# Design review of a nanobody against human Grifin

Target, human Grifin (GRIFIN): MAVQSKAFCAGGLAPGWKLLVQGHADSGEDRFETNFLLETGDIAFHIKPRFSSATVVGNAFQYGRWGPEQVSSIFPLAPGEPFEIEVSWDAEHFHVYAPEHKVLQFPCRQRPLGATTRVRVLSDHCLAQVELAKRGLSWGDRGY

Starting nanobody, numbered sequentially rather than by an antibody scheme: QVQLVESGGALVQPGGSLRLSCAASGFTFSDHDMHWYRQAPGKEREWVAYISEDSGFTSYEDSVKGRFTISRDDARNTVYLQMNSLKPEDTAVYYCAKFTWDDRKFDYWGQGTQVTVSS

Computed backbone of the complex, before any changes:
Amino acid sequence: MAVQSKAFCAGGLAPGWKLLVQGHADSGEDRFETNFLLETGDIAFHIKPRFSSATVVGNAFQYGRWGPEQVSSIFPLAPGEPFEIEVSWDAEHFHVYAPEHKVLQFPCRQRPLGATTRVRVLSDHCLAQVELAKRGLSWGDRGY
Amino acid sequence: QVQLVESGGALVQPGGSLRLSCAASGFTFSDHDMHWYRQAPGKEREWVAYISEDSGFTSYEDSVKGRFTISRDDARNTVYLQMNSLKPEDTAVYYCAKFTWDDRKFDYWGQGTQVTVSS
Repeated sequence: MAVQSKAFCAGGLAPGWKLLVQGHADSGEDRFETNFLLETGDIAFHIKPRFSSATVVGNAFQYGRWGPEQVSSIFPLAPGEPFEIEVSWDAEHFHVYAPEHKVLQFPCRQRPLGATTRVRVLSDHCLAQVELAKRGLSWGDRGY
Repeated sequence: QVQLVESGGALVQPGGSLRLSCAASGFTFSDHDMHWYRQAPGKEREWVAYISEDSGFTSYEDSVKGRFTISRDDARNTVYLQMNSLKPEDTAVYYCAKFTWDDRKFDYWGQGTQVTVSS
């Protein structure tokens, strides 16, 4: 059964915040994606692990069409294992991390981030936590 | 198997109205955003309208704002495009589309329905 988590960010994506997604990949056929959306339905950042190719894909949806995919071969998910993915952003990039890996750095194709007001996580996995959190309030953050 | 079937296209006079329907099957319709696109002869396909999965957000291409309304009926797995105040430049084949998280690499489109606005 698909699980959908949604958040509305009044005023858009602010610097100094991050999205944390924690869950459990039950099988290699489970599907997962995260979208950062504008109210228009444009997607400022789409991120999707592909189990079939062991890659993580980033893209954007602008002006009624998908842009070129950016593909990472760093794939920090395994069937039957817990996972954690962190997405953070600055004025120039979205950054994707797993506990031991920088997974993907995706240039912001739409500006300003203030127009990106929705975050949506779709997953066949059992999600344990989906959280928007402020970066830099805890020691040991990745320095964003 | 994902299927999208558009209907309701017709020949109408300028100023007239039409309602297009797109019947969807092969996926959980209520989980997906839906779009309408159109393609005029000799032109690239262009985006027309968007509706979110929960109907909480809609958006429109500038030339159709105030004239077109997108809606959805999740009980009938159908998305609609109500087109009012039709103009000759609205003449096109209209397509509904979904871009889903598990099928994204093969963007799904219907076969299209022809709308012709002519006196």

All structures and binding effects here were computed rather than measured, and they may be mistaken.

## CDR3 position 105 and CDR1 position 33

The predicted binding outlook for Lys105Trp in the binder's CDR3 was neutral. Lys105 had only grazed target Arg50, whereas the tryptophan lay against target Phe61 and Trp66. The binder shifted, however: among other changes, its Phe99 left target Phe61 for Asn35 and Ile43, and its Glu44 lost a salt bridge to target Arg65. The new aromatic packing may simply have offset what was lost. The starting design remained the running best.

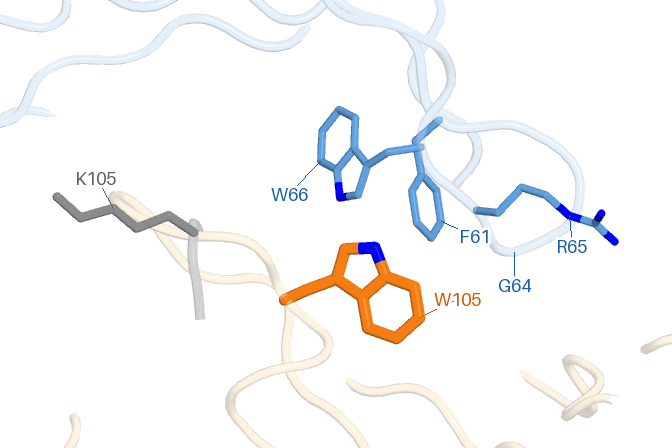
Lys105Trp near target Phe61, Gly64, Arg65 and Trp66, with the old binder overlaid on the new pose, the old side chain in gray, the new one in orange and target residues in blue. Each close-up shows one of several predicted models, with close polar atoms joined by dashes; some don't hold up in repeat predictions, and the text doesn't count them.

Asp33Met, in CDR1, was predicted to make the nanobody bind far worse. Asp33 had formed a salt bridge with target Arg120, and with methionine there the binder could not be placed reliably. An uncharged side chain cannot replace that ion pair, which probably explained the loss. The mutation was dropped.

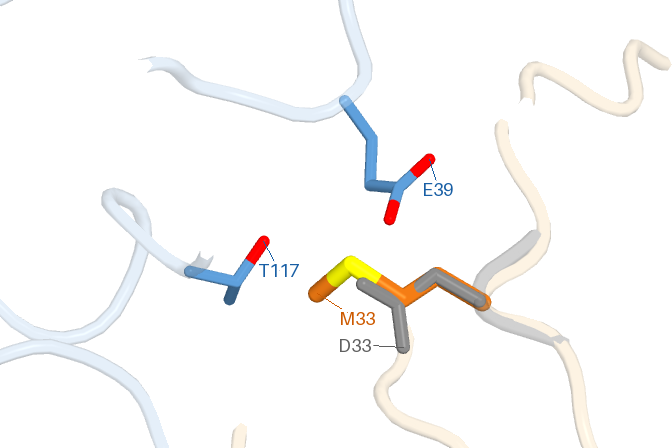
Asp33Met with target Glu39 and Thr117, the old binder overlaid on the new pose.

Introduced into the starting binder, Lys105Asn was a neutral change for predicted binding. The slight touch on target Arg50 disappeared, and the asparagine found no lasting partner. The pose moved, with binder Trp101 trading target Ala2 and Arg31 for His46, and binder Glu44 losing its salt bridge. Removing the positive charge was apparently not enough to help, and the running best stayed the same.

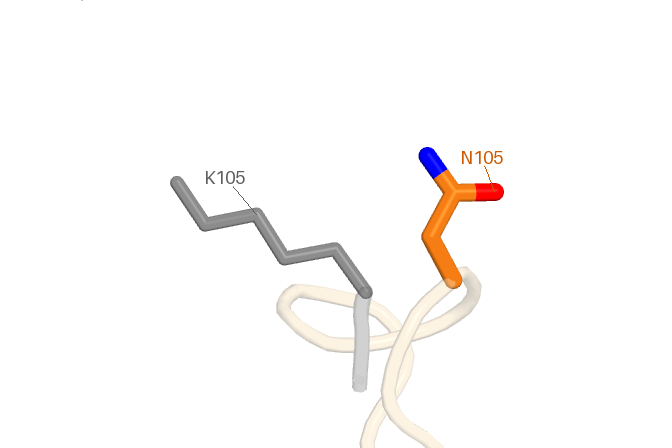
Lys105Asn, with the old binder overlaid on the new pose and no target residue near enough to draw.

The Lys105Gly variant showed improved binding in the prediction and became the running best. Glycine made no stable contact in place of the lysine's brush with target Arg50, and binder Trp101 lost its packing against target Phe32, so the contacts did not explain the gain. Since neither tryptophan nor asparagine had helped, one possibility is that glycine's backbone freedom let CDR3 settle with less strain.

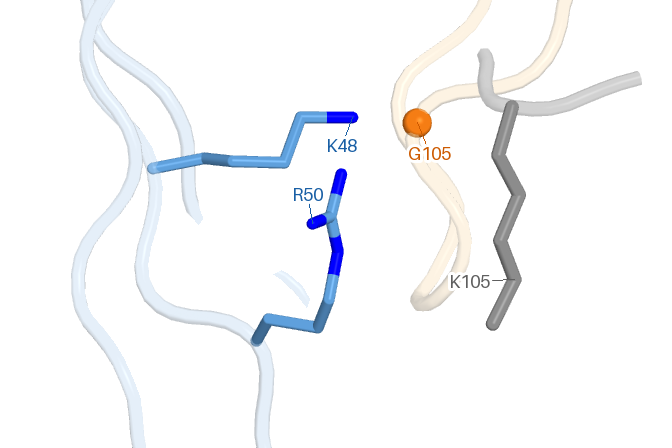
Lys105Gly with target Lys48 and Arg50.

With Gly105 in place, the computed outlook for Asp33Asn was strongly negative. The aspartate had paired with target Arg120, while the variant had no dependable binding pose. Asparagine is close to aspartate in size and can still form hydrogen bonds, so this result, alongside the methionine, pointed to the negative charge as the important feature. Asp33 was retained.

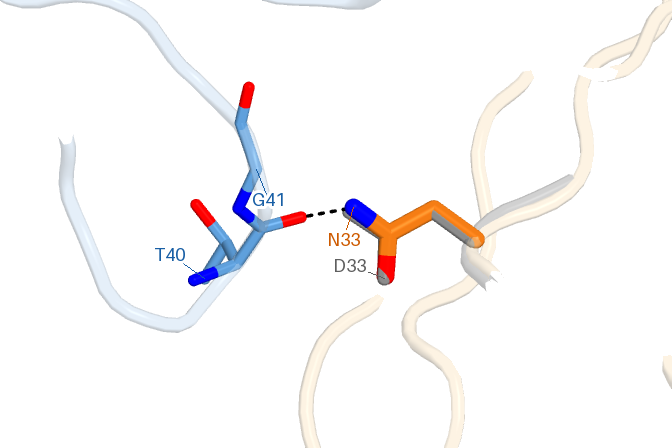
Asp33Asn with target Thr40 and Gly41, the old binder overlaid on the new pose.

## CDR2 position 50

Tyr50Asp was expected to make the nanobody bind far worse. The tyrosine had rested against target Thr40 and Gly41 and hydrogen-bonded to target Arg118; without it, no trustworthy arrangement of the complex emerged. An acid near an arginine can look attractive, but aspartate was probably too short to reach from this position, and it offered no ring for packing. The running best kept Tyr50.

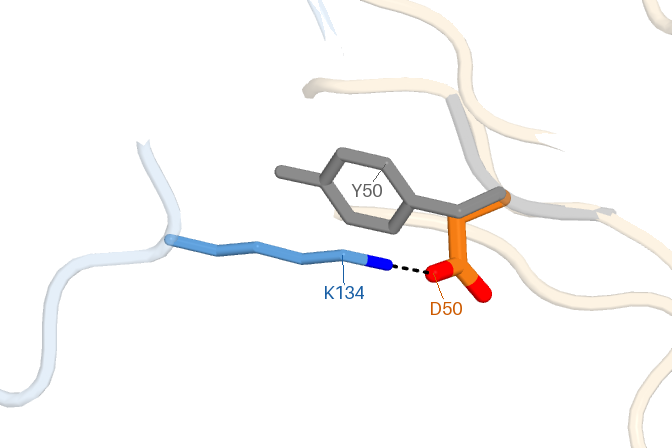
Tyr50Asp with target Lys134, the old binder overlaid on the new pose.

## CDR1 positions 31, 33 and 35

Introduced into the Gly105 binder, Asp31Leu was a large improvement for predicted binding. Asp31 had no consistent partner, whereas leucine packed against target Ala2, Gln4 and Leu122. Binder Phe99 also gained contact with target Trp66. The likely reason was that leucine covered nonpolar surface beside the target's N-terminus, where a charged aspartate would be costly to remove from water. This variant, carrying Leu31 and Gly105, became the running best.

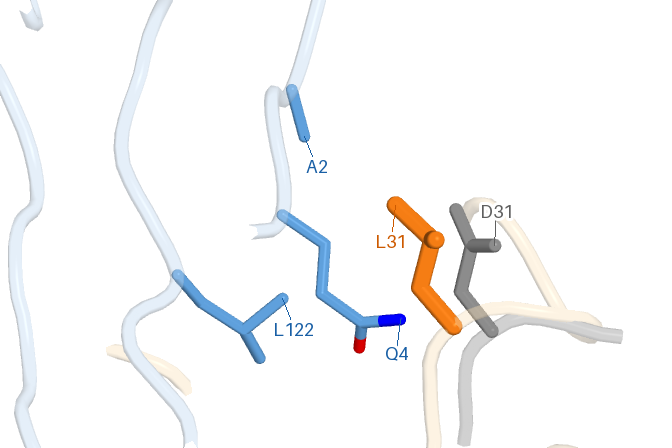
Asp31Leu with target Ala2, Gln4 and Leu122.

The His35Ala variant showed sharply reduced binding in the model. Binder His35 had leaned on target Phe61, and the alanine variant could not be positioned with any certainty. Cutting the ring back to a methyl group plausibly left a gap beside that phenylalanine. The mutation was not carried forward.

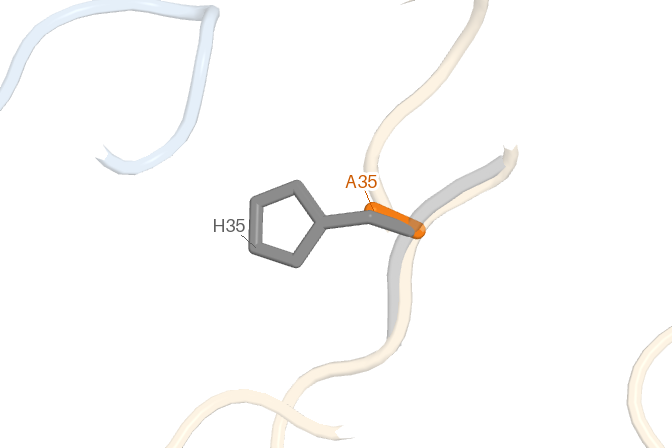
His35Ala, with the old binder overlaid on the new pose and no target residue near enough to draw.

For Leu31Ser, the predicted outlook was strongly negative. Where leucine had packed against target Ala2, Gln4 and Leu122, serine only skimmed the last two. Binder His35 and Phe99 both came away from target Phe61, with Phe99 moving to target Glu33, Asn35 and Leu122, and binder Asp54 lost a salt bridge to target Lys6. This suggested that leucine's benefit came from its nonpolar bulk, and not merely from removing the aspartate's charge. Leu31 stayed.

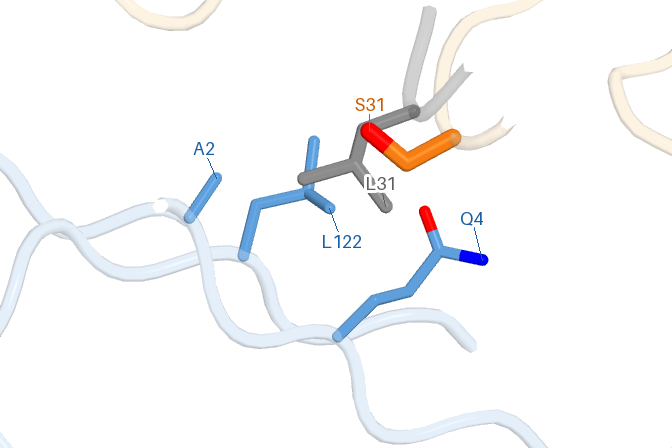
Leu31Ser with target Ala2, Gln4 and Leu122.

Leu31Met was predicted to leave the nanobody binding about as well as before. Methionine kept the contacts with target Ala2 and Gln4 and exchanged Leu122 for Val3. Elsewhere, binder Asp102 gained packing against target Arg31, and binder Phe99 lost target Trp66. The patch seemed to accept either of these similarly sized hydrophobic side chains. With no clear gain, the running best kept leucine.

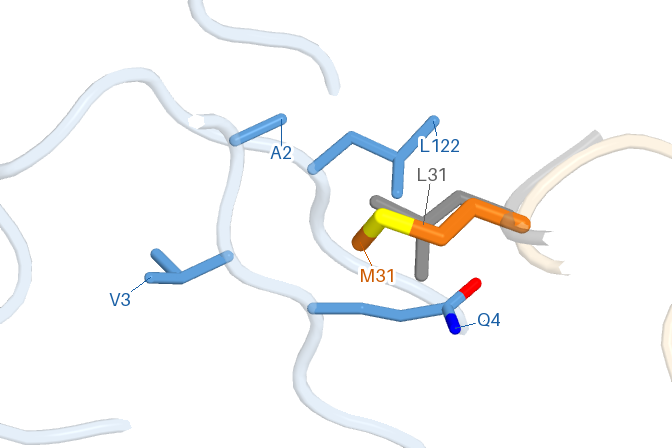
Leu31Met with target Ala2, Val3, Gln4 and Leu122.

Introduced into the running best, His35Arg was a slight improvement for modelled binding. Arginine preserved the histidine's packing against target Phe61 and added a hydrogen bond to the backbone of target Gly41. Its long side chain probably filled the space that alanine could not, while its tip reached a further partner. Arg35 joined Leu31 and Gly105 in the new running best.

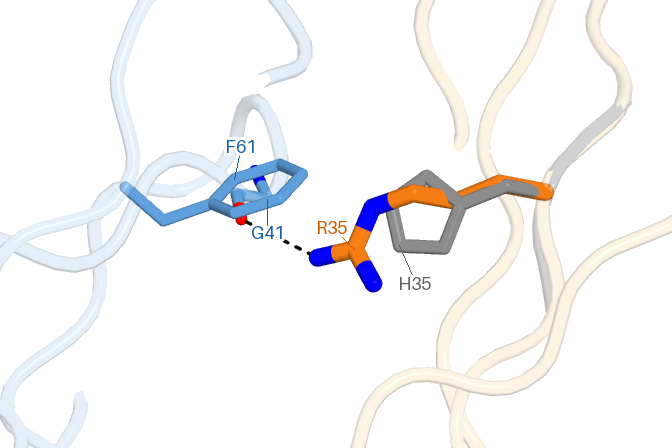
His35Arg with target Gly41 and Phe61.

The Asp33Glu variant showed essentially unchanged binding in the prediction. The longer acid formed its salt bridge with target Arg118 instead of Arg120. Binder Leu31 picked up packing against target Ala2 and a backbone hydrogen bond to Arg120, and binder Trp101 hydrogen-bonded to target Glu69. Set against methionine and asparagine, this implied that position 33 needed a negative charge but could pair with either arginine. Asp33 remained in the running best.

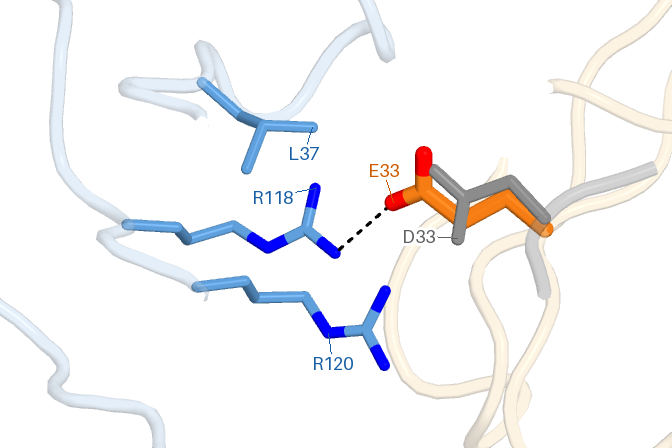
Asp33Glu with target Leu37, Arg118 and Arg120.

## CDR3 position 100 and CDR2 position 57

The computed outlook for Thr100Tyr was neutral. Threonine had made only marginal contact with target Glu33 and Lys48, while tyrosine packed against target Arg31 and hydrogen-bonded to it. Binder His32 also bonded to that arginine, and binder Trp101 reached target Val57. However, binder Lys98 came close to the like charge of Arg31, and binder Leu31 lost target Gln4. These gains and costs may have cancelled, and Thr100 was kept.

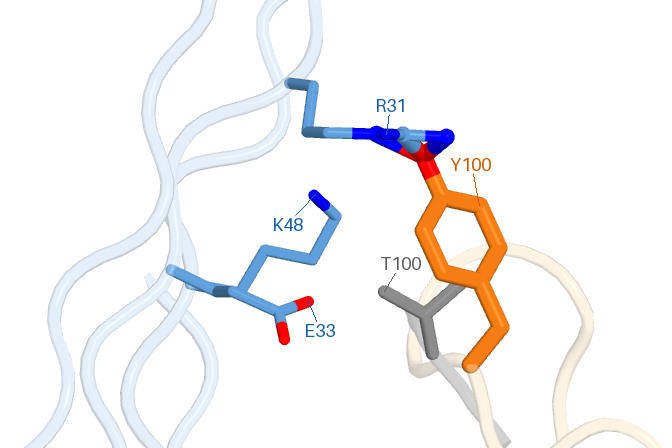
Thr100Tyr with target Arg31, Glu33 and Lys48.

Phe57Arg was predicted to make the nanobody bind worse. The phenylalanine had sat against target Phe8, Glu39 and Arg118. Arginine kept the last two contacts and added a salt bridge to Glu39, but it lost Phe8 and placed a positive charge beside Arg118. Elsewhere, binder Leu31 gained contacts with target Ala2 and Arg120, while binder Lys98 approached target Arg31. Repulsion and lost aromatic packing probably outweighed the additions, and the mutation was not adopted.

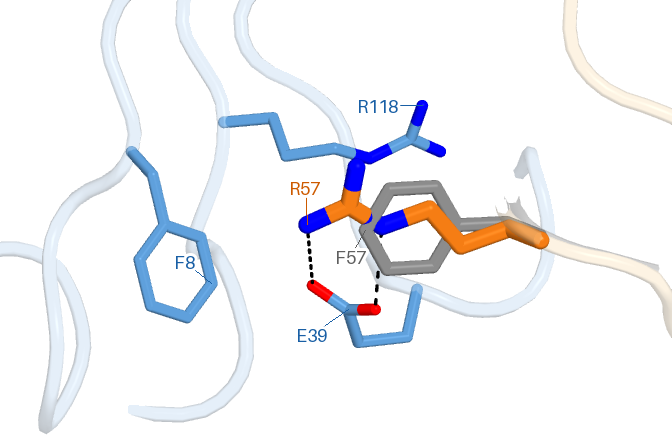
Phe57Arg with target Phe8, Glu39 and Arg118.

## The interface as a whole

The best design overall combined Asp31Leu, His35Arg and Lys105Gly. It was predicted to bind far better than the start, and its interface was modelled with confidence.

Final sequence: QVQLVESGGALVQPGGSLRLSCAASGFTFSLHDMRWYRQAPGKEREWVAYISEDSGFTSYEDSVKGRFTISRDDARNTVYLQMNSLKPEDTAVYYCAKFTWDDRGFDYWGQGTQVTVSS

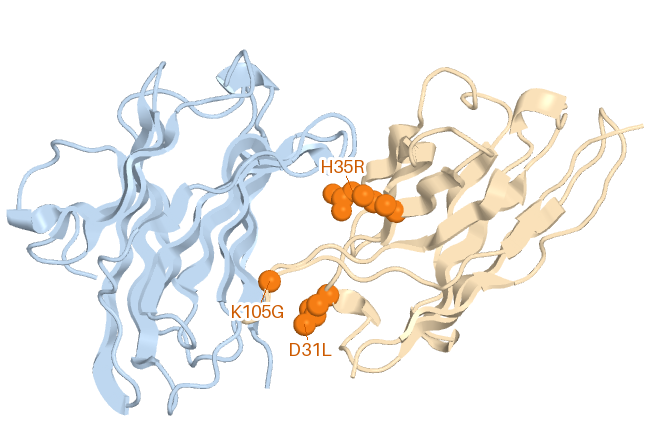
The whole final complex, with Grifin in pale blue, the nanobody in pale orange and the side chains that differ from the start as orange spheres.

In the binder's CDR1, the predictions favored a sizeable hydrophobic residue, leucine or methionine, at position 31 against the target patch around Gln4 and Leu122. They favored an acid at position 33, facing target Arg120 or Arg118. Position 35 did best with a side chain large enough to reach target Phe61, with arginine slightly ahead of histidine.

In CDR2, they favored the aromatic residues Tyr50, against target Thr40, Gly41 and Arg118, and Phe57, against target Phe8, Glu39 and Arg118, although each was compared with only one charged replacement. In CDR3, glycine was preferred at position 105 for reasons the contacts did not reveal. Other contacts in the final model were never tested by mutation, including binder Glu53 and Asp54 with target Lys6, binder Tyr37 and Trp47 with target Gly64, and binder Phe99 with target Phe61.

The predictions argued against neutralizing binder position 33, shrinking position 35, placing a small polar or acidic residue at position 31, or exchanging the CDR2 rings for charged side chains. Larger aromatic residues at positions 100 and 105 added local contacts but brought no predicted benefit.